# Side-chain replacements in a nanobody designed against peptidyl-tRNA hydrolase

Target, peptidyl-tRNA hydrolase: MVEYKQCIIIRDDLKLSKGKLAVQVAHAAVSAAEWASRSDLENWKEGGQKKVVLRVEKLQDLFELKEKARREGLSTALITDAGLTEIAPGTVTVLGIGPARADYIDKVTGNLKLV

Starting binder, a 126-residue nanobody (VHH): EVQLLESGGGEVQPGGSLRLSCAASGFTFSIALMSWYRQAPGKQREWVSTIDVNGRTYYAESVKGRFTISRDNAKNTLYLQMSSLRAEDTAVYYCAAILGRLDSAGRLWIPGPDYWGQGTLVTVKP

Modelled complex:
């Protein structure tokens, strides 16, 4: 069985409380999944909805990863915070990628550090 | 219908300047995340710059200090001011948008996908 996963990428340069970060990660997971193909979504759900949270240093890295993901045909979602927290409204916080086949995801995120 | 129309491309000598514009319609521009991408002949499209809904700007390292992104929400227009142009800046430049939505509490949510213009060609002569 081919493995499926979703990657969620956070920024090291943001100071979010644990609760706010968790909510942002959840937003990215739901939003990116909504844009996945029906086949990828169904296979991922059947395989247990594996998710991996990874980190990058700065926002520019998220834009570069998003374009790499697009080249691989992967769904993405950029998440912003509404500004009722410790950061400015409309700040991009998290990037969701996939779900999709793990080998396709790895082409984009394989060198990133775990959280 | 979402429309993004780039303009301002052309030929320029090395060290020269150009200003690109992207006229937007069919969505609420002021809450969209706006970007420029480029694709050189025979190369993959690459991210150039982004301006967020708060006016904060972000640049790829290859253009930092030479390019300036800006937006005019009253005119629904995105700009890219390019200076100190080099041969490697030759590319088709694309305007891109990710549309924002406001929920019932006024919170901003940008779920994707991207919308793209058709591009404008910038040629920096050798």

## The site

In the starting model, the binder's framework and all three complementarity-determining regions (CDRs) meet a helical surface bearing target Gln60, Phe63, Lys66, Glu67 and Arg71. CDR3 also reaches target Trp35 and the strand carrying target Leu78 and Thr80, while CDR2 approaches target Pro89.

All structures and binding effects described here are computed, not measured. Numbering is sequential along each chain and follows no antibody scheme. Replacements are always in the binder, and each trial modifies the running best, initially the starting design.

## Around the target's Phe63 and Lys66 helix

Trial 1 introduces I98V+G112P in CDR3, where Ile98 rests against target Lys66 and Leu78 and Gly112 grazes target Trp35. Once these replacements are made, the binder is predicted to grip the target far more loosely than the running best does. No reliable bound arrangement emerges. Valine shortens a packing side chain and proline restricts the backbone, so either could unsettle the loop.

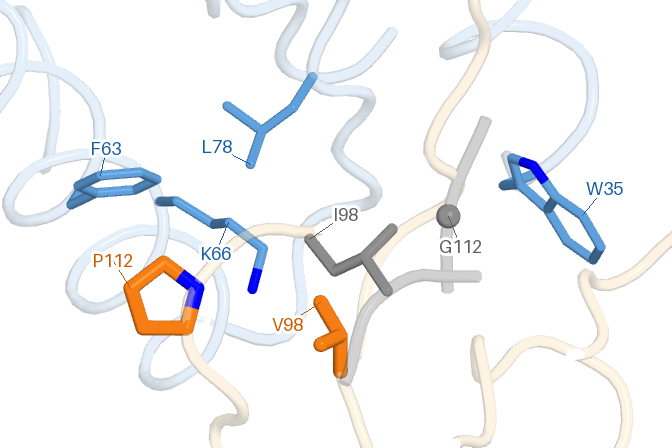
I98V+G112P near target Trp35, Phe63, Lys66 and Leu78, with old side chains in gray, new ones in orange and target residues in blue. Each close-up shows one of several predicted models, with close polar atoms joined by dashes; some don't hold up in repeat predictions, and the text doesn't count them.

Trial 2 makes L33D+V53Y. Leu33 in CDR1 lies against target Phe63, and Val53 in CDR2 just reaches target Gly90. The expected effect on affinity is strongly detrimental, and the binder cannot be placed with confidence. Burying a carboxylate against a phenyl ring is probably costly, although the bulky tyrosine may also crowd the interface.

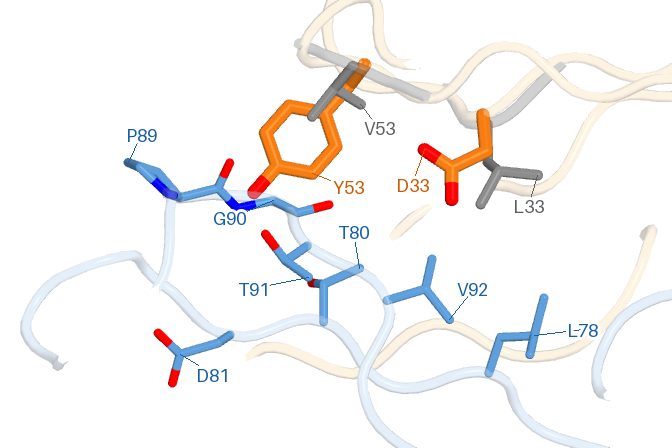
L33D+V53Y, overlaid on the earlier pose, with target Leu78, Thr80, Asp81 and Pro89 to Val92.

Trial 3 combines L108V+D114G in CDR3. Leu108 lightly contacts target Thr80, Ala82 and Gly90, while Asp114 forms a salt bridge with target Lys66. With the running best as reference, predicted affinity decreases sharply. The new contacts are uncertain, but glycine cannot pair with the lysine's charge, a plausible cause that cannot be separated from the shortening at position 108.

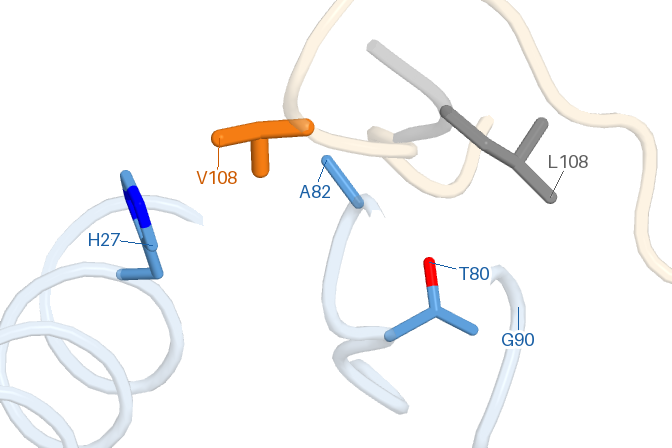
L108V, overlaid on the earlier pose, with target His27, Thr80, Ala82 and Gly90.

Trial 4 concerns Y58K+R107T. Tyr58 in CDR2 covers target Leu59, Gln60 and Phe63, and Arg107 in CDR3 leans on target Ala82. The pair greatly hurts modelled binding and leaves no dependable pose. A lysine may be unwelcome near target Lys58, or a β-branched threonine may alter the course of CDR3.

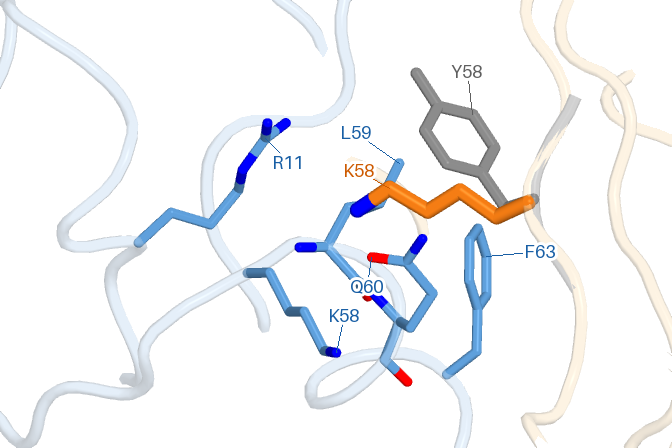
Y58K, overlaid on the earlier pose, with target Arg11, Lys58, Leu59, Gln60 and Phe63.

Trial 5, Y58T+G112V, changes the same tyrosine together with the glycine beside target Trp35. With both in place, the binder is expected to hold the target much more loosely than the running best does. Its position is unresolved. Threonine offers less packing surface than tyrosine, and valine may not tolerate a backbone conformation open to glycine.

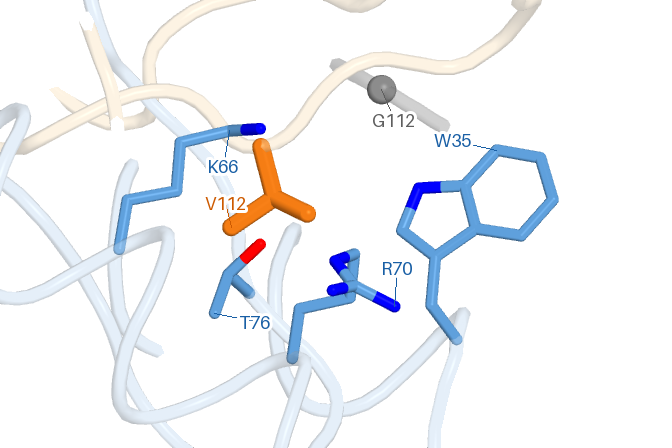
G112V, overlaid on the earlier pose, with target Trp35, Lys66, Arg70 and Thr76.

## The target's Leu78 strand and neighboring helices

Trial 6 makes I110V+P111G in CDR3. Ile110 sits against target Thr80, and the backbone of Pro111 hydrogen-bonds to target Trp35. The computed effect on affinity is severely detrimental, with no trustworthy complex. Exchanging rigid proline for flexible glycine probably makes the loop harder to order, and valine may reach the strand less well.

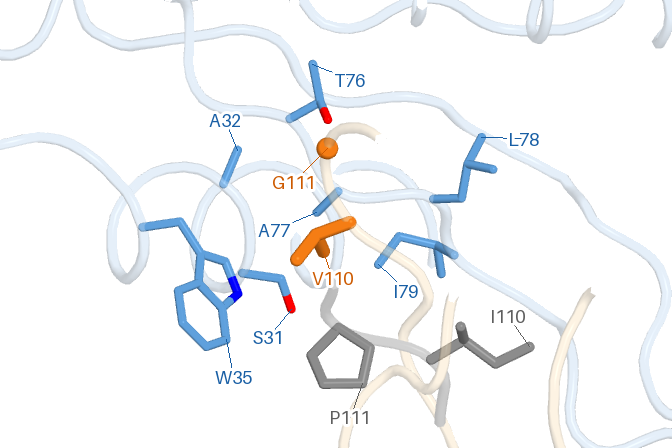
I110V+P111G, overlaid on the earlier pose, with target Ser31, Ala32, Trp35 and Thr76 to Ile79.

Trial 7 introduces D52N+G112Y. Asp52 in CDR2 makes marginal contact with target Gly90, as Gly112 does with target Trp35. Predicted affinity falls far below that of the running best, and the binding mode is undefined. Proline, valine and tyrosine at position 112 all accompany large losses, which suggests a need for glycine, although none is tested alone.

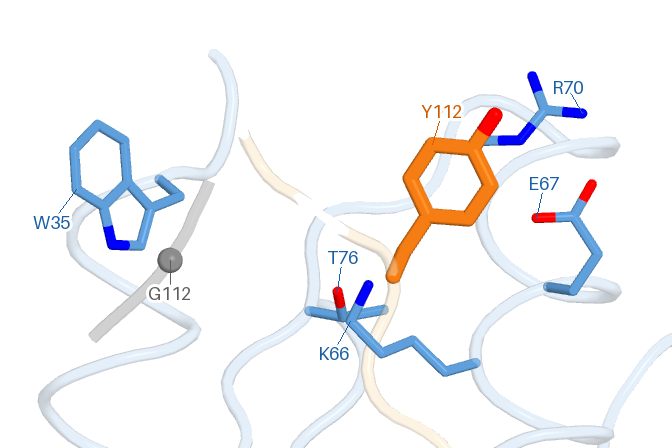
G112Y, overlaid on the earlier pose, with target Trp35, Lys66, Glu67, Arg70 and Thr76.

Trial 8 turns to T50A+R107E. Thr50 in CDR2 abuts target Phe63, and Arg107 contacts target Ala82. These replacements are predicted to hurt binding badly, and no credible placement results. Alanine may leave a gap beside the phenyl ring, while the charge reversal may disturb CDR3.

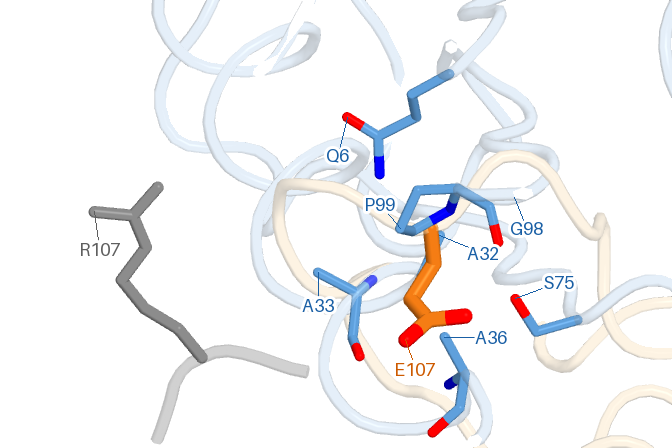
R107E, overlaid on the earlier pose, with target residues including Gln6, Ala32, Ala36 and Ser75.

Trial 9 pairs Y59Q+I98L. Tyr59 in CDR2 brushes target Gln60, and Ile98 lies against target Lys66 and Leu78. After these replacements, the binder is expected to grip the target about as tightly as the running best does. Gln59 keeps the glancing contact, and Leu98 still meets target Lys66 but no longer packs against Leu78. Position 59 thus appears peripheral, and position 98 seems to accept another aliphatic residue of equal size. The starting design remains the running best.

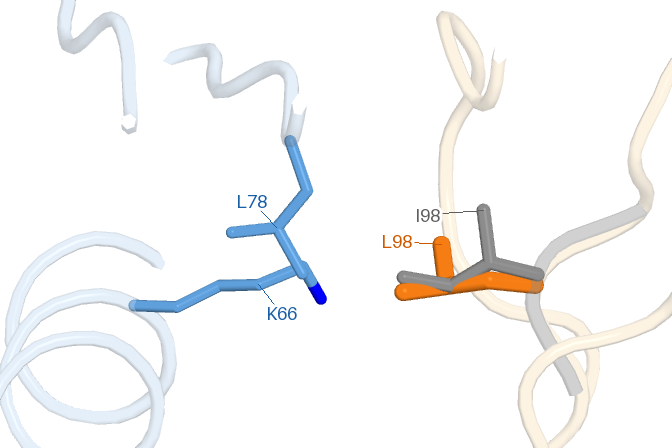
I98L with target Lys66 and Leu78.

## Around target Ala82 and Gly90

Trial 10 makes D52S+L108M. Asp52 only skims target Gly90, and Leu108 is similarly loose against target Thr80, Ala82 and Gly90. The predicted effect on affinity is beneficial, and both replacements are carried forward as the new running best.

Ser52 now fits against target Gly90, and Met108 against target His27. Binder Asn54 loses its hydrogen bond to the target Pro89 backbone but gains packing on Gly90. New hydrogen bonds join binder Tyr58 to the target Gly90 backbone and the binder Glu61 backbone to target Gln60. A small, neutral serine plausibly approaches the target backbone more easily than aspartate, while unbranched methionine reaches farther than leucine. Neither can be credited alone.

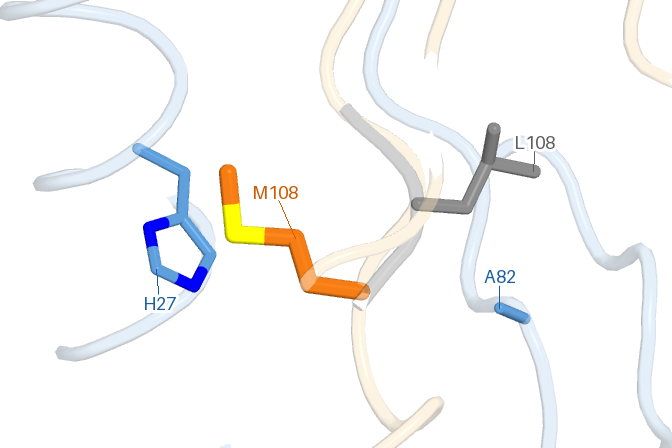
L108M with target His27 and Ala82, the earlier binder overlaid on the variant's pose.

Trial 11 introduces R107G+W109Y. In the running best, Arg107 and Trp109 form backbone-to-backbone hydrogen bonds with target Ala82 and Thr80, respectively, and Trp109 also rests on that threonine. Relative to this design, computed affinity decreases steeply, and the pose becomes unreliable. Both new residues could in principle make the same bonds, so the cause may be added flexibility or the smaller aromatic ring.

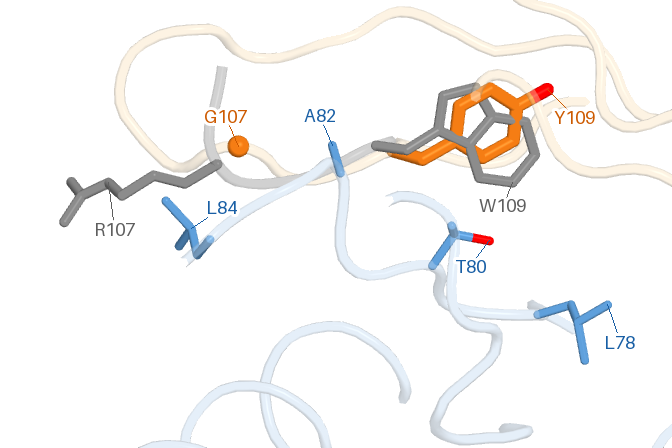
R107G+W109Y with target Leu78, Thr80, Ala82 and Leu84.

Trial 12 concerns R56K+L102V. Arg56 in CDR2 lies along target Ala88 and Gly90, and Leu102 in CDR3 grazes target Ala82. The pair hurts predicted binding considerably. Lys56 only skirts target Ala88, Pro89 and Thr91, and Val102 has no persistent contact. Binder Asn54 also loses its packing on target Gly90, and binder Arg107 its backbone bond to target Ala82. Lysine preserves the charge, so arginine's broad, flat guanidinium group may matter, though Val102 could also shift CDR3.

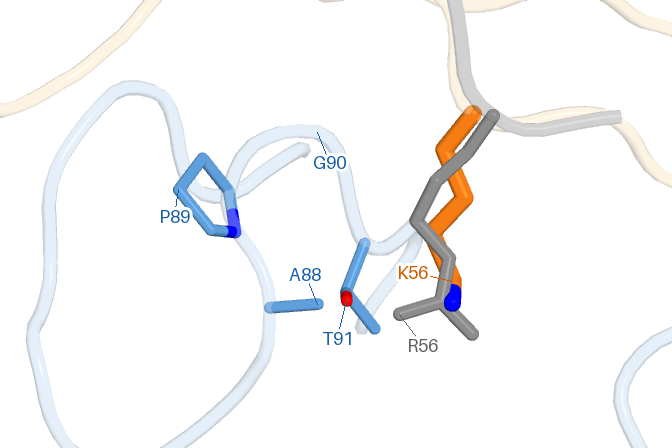
R56K with target Ala88, Pro89, Gly90 and Thr91.

Trial 13, R107N+M108L, replaces the arginine bonded to the target Ala82 backbone and returns the methionine on target His27 to leucine. Once these changes are made, the binder is predicted to grip far more loosely than the running best does. Asn107 retains only faint contact with target Ala82 and Leu84, and Leu108 with target His27 and Ala82. Binder Arg101 gains a salt bridge to target Glu34, while binder Gln44 loses its hydrogen bond to target Arg71. The added charge pair apparently cannot compensate for a less closely seated CDR3.

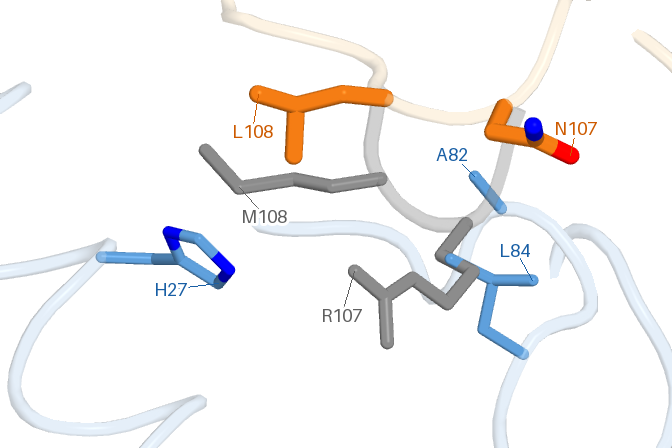
R107N+M108L with target His27, Ala82 and Leu84.

## Target Leu59 and the Leu84 loop

Trial 14 combines Y58F+A105S. Tyr58 contacts target Leu59 and hydrogen-bonds to the target Gly90 backbone, while Ala105 in CDR3 just reaches target Leu84. The modelled effect on affinity is strongly detrimental, with no well-defined complex. Phenylalanine lacks the bonding hydroxyl and serine adds polarity beside a leucine, but the contacts cannot establish which, if either, is the cause.

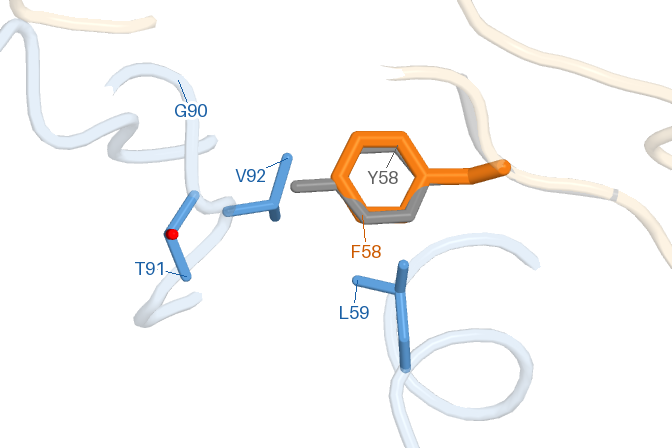
Y58F, overlaid on the earlier pose, with target Leu59, Gly90, Thr91 and Val92.

Trial 15 makes G106F+M108H in CDR3. Gly106 brushes target Ala82, and Met108 rests on target His27. Expected affinity decreases greatly from that of the running best, and the binder's placement is uncertain. A phenyl ring may not fit where glycine sits, and histidine is stiffer and more polar than methionine.

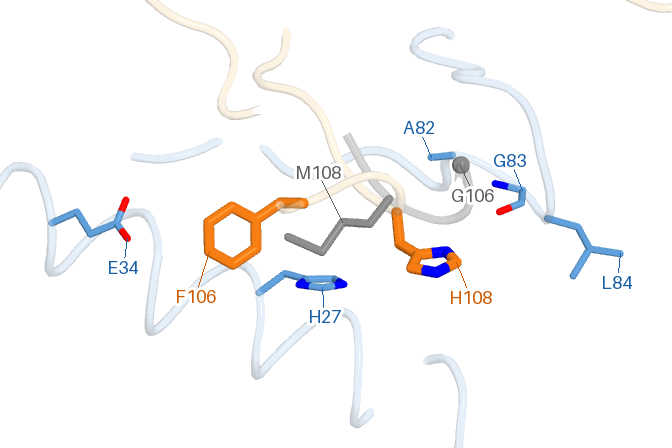
G106F+M108H with target His27, Glu34, Ala82, Gly83 and Leu84.

Trial 16 turns to N54G+Y58N in CDR2. Asn54 hydrogen-bonds to the target Ala82 backbone and lies against target Pro89 and Gly90, while Tyr58 links target Leu59 and the Gly90 backbone. The pair is predicted to help binding and enters the running best.

Gly54 makes no lasting contact, and Asn58 keeps the packing on target Leu59 without the hydrogen bond. Binder Ser52 now bonds to the target Gly90 backbone instead. Smaller residues may let CDR2 settle more favorably, although the contacts alone do not fully explain the gain. In this setting, position 58 evidently needs neither tyrosine's ring nor its hydroxyl.

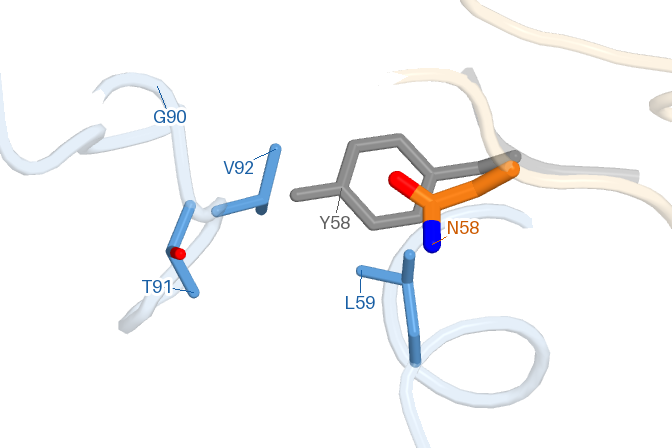
Y58N with target Leu59, Gly90, Thr91 and Val92.

## The whole interface

The best design overall carries D52S+N54G+Y58N+L108M and is predicted, with a confidently modelled interface, to bind far better than the starting design.

Final sequence: EVQLLESGGGEVQPGGSLRLSCAASGFTFSIALMSWYRQAPGKQREWVSTISVGGRTNYAESVKGRFTISRDNAKNTLYLQMSSLRAEDTAVYYCAAILGRLDSAGRMWIPGPDYWGQGTLVTVKP

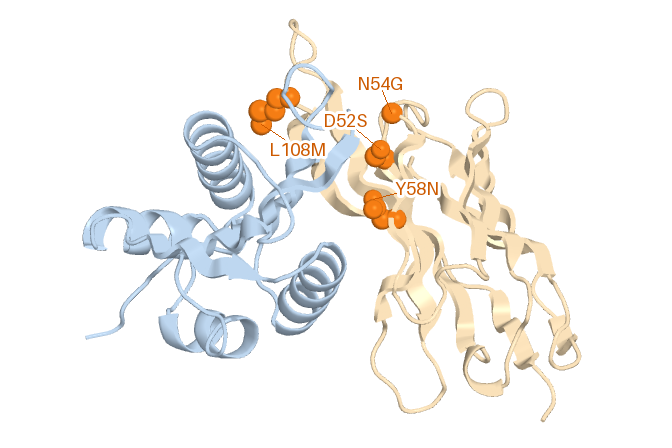
The final complex, with the target in pale blue, the binder in pale orange and side chains that differ from the start as orange spheres.

Along the target helix, the predictions favor a binder that covers target Phe63, here with Trp47 and Thr50, and offers target Lys66 an acidic partner, Asp114. Binder Gln44, Arg45 and Trp116, which are never varied, extend this surface to target Arg71, Glu67 and Arg70. Isoleucine or leucine suits binder position 98.

In CDR2, they favor a small hydrogen-bonding serine at 52 against target Gly90, arginine at 56 against target Gly90 and Thr91, and glycine at 54 together with asparagine at 58. In CDR3, they favor a long, flexible methionine at 108 against target His27, flanked by Arg107 and Trp109 along target Ala82 and Thr80, with the binder's Pro111–Gly112–Pro113 segment intact near target Ser31, Trp35 and Ile79.

The predictions argue against placing charge beside target Phe63, adding side chains at binder Gly106 or Gly112, and replacing binder Arg56, Arg107, Pro111 or Asp114. Because every trial changes two residues, each of these single-position preferences remains an inference.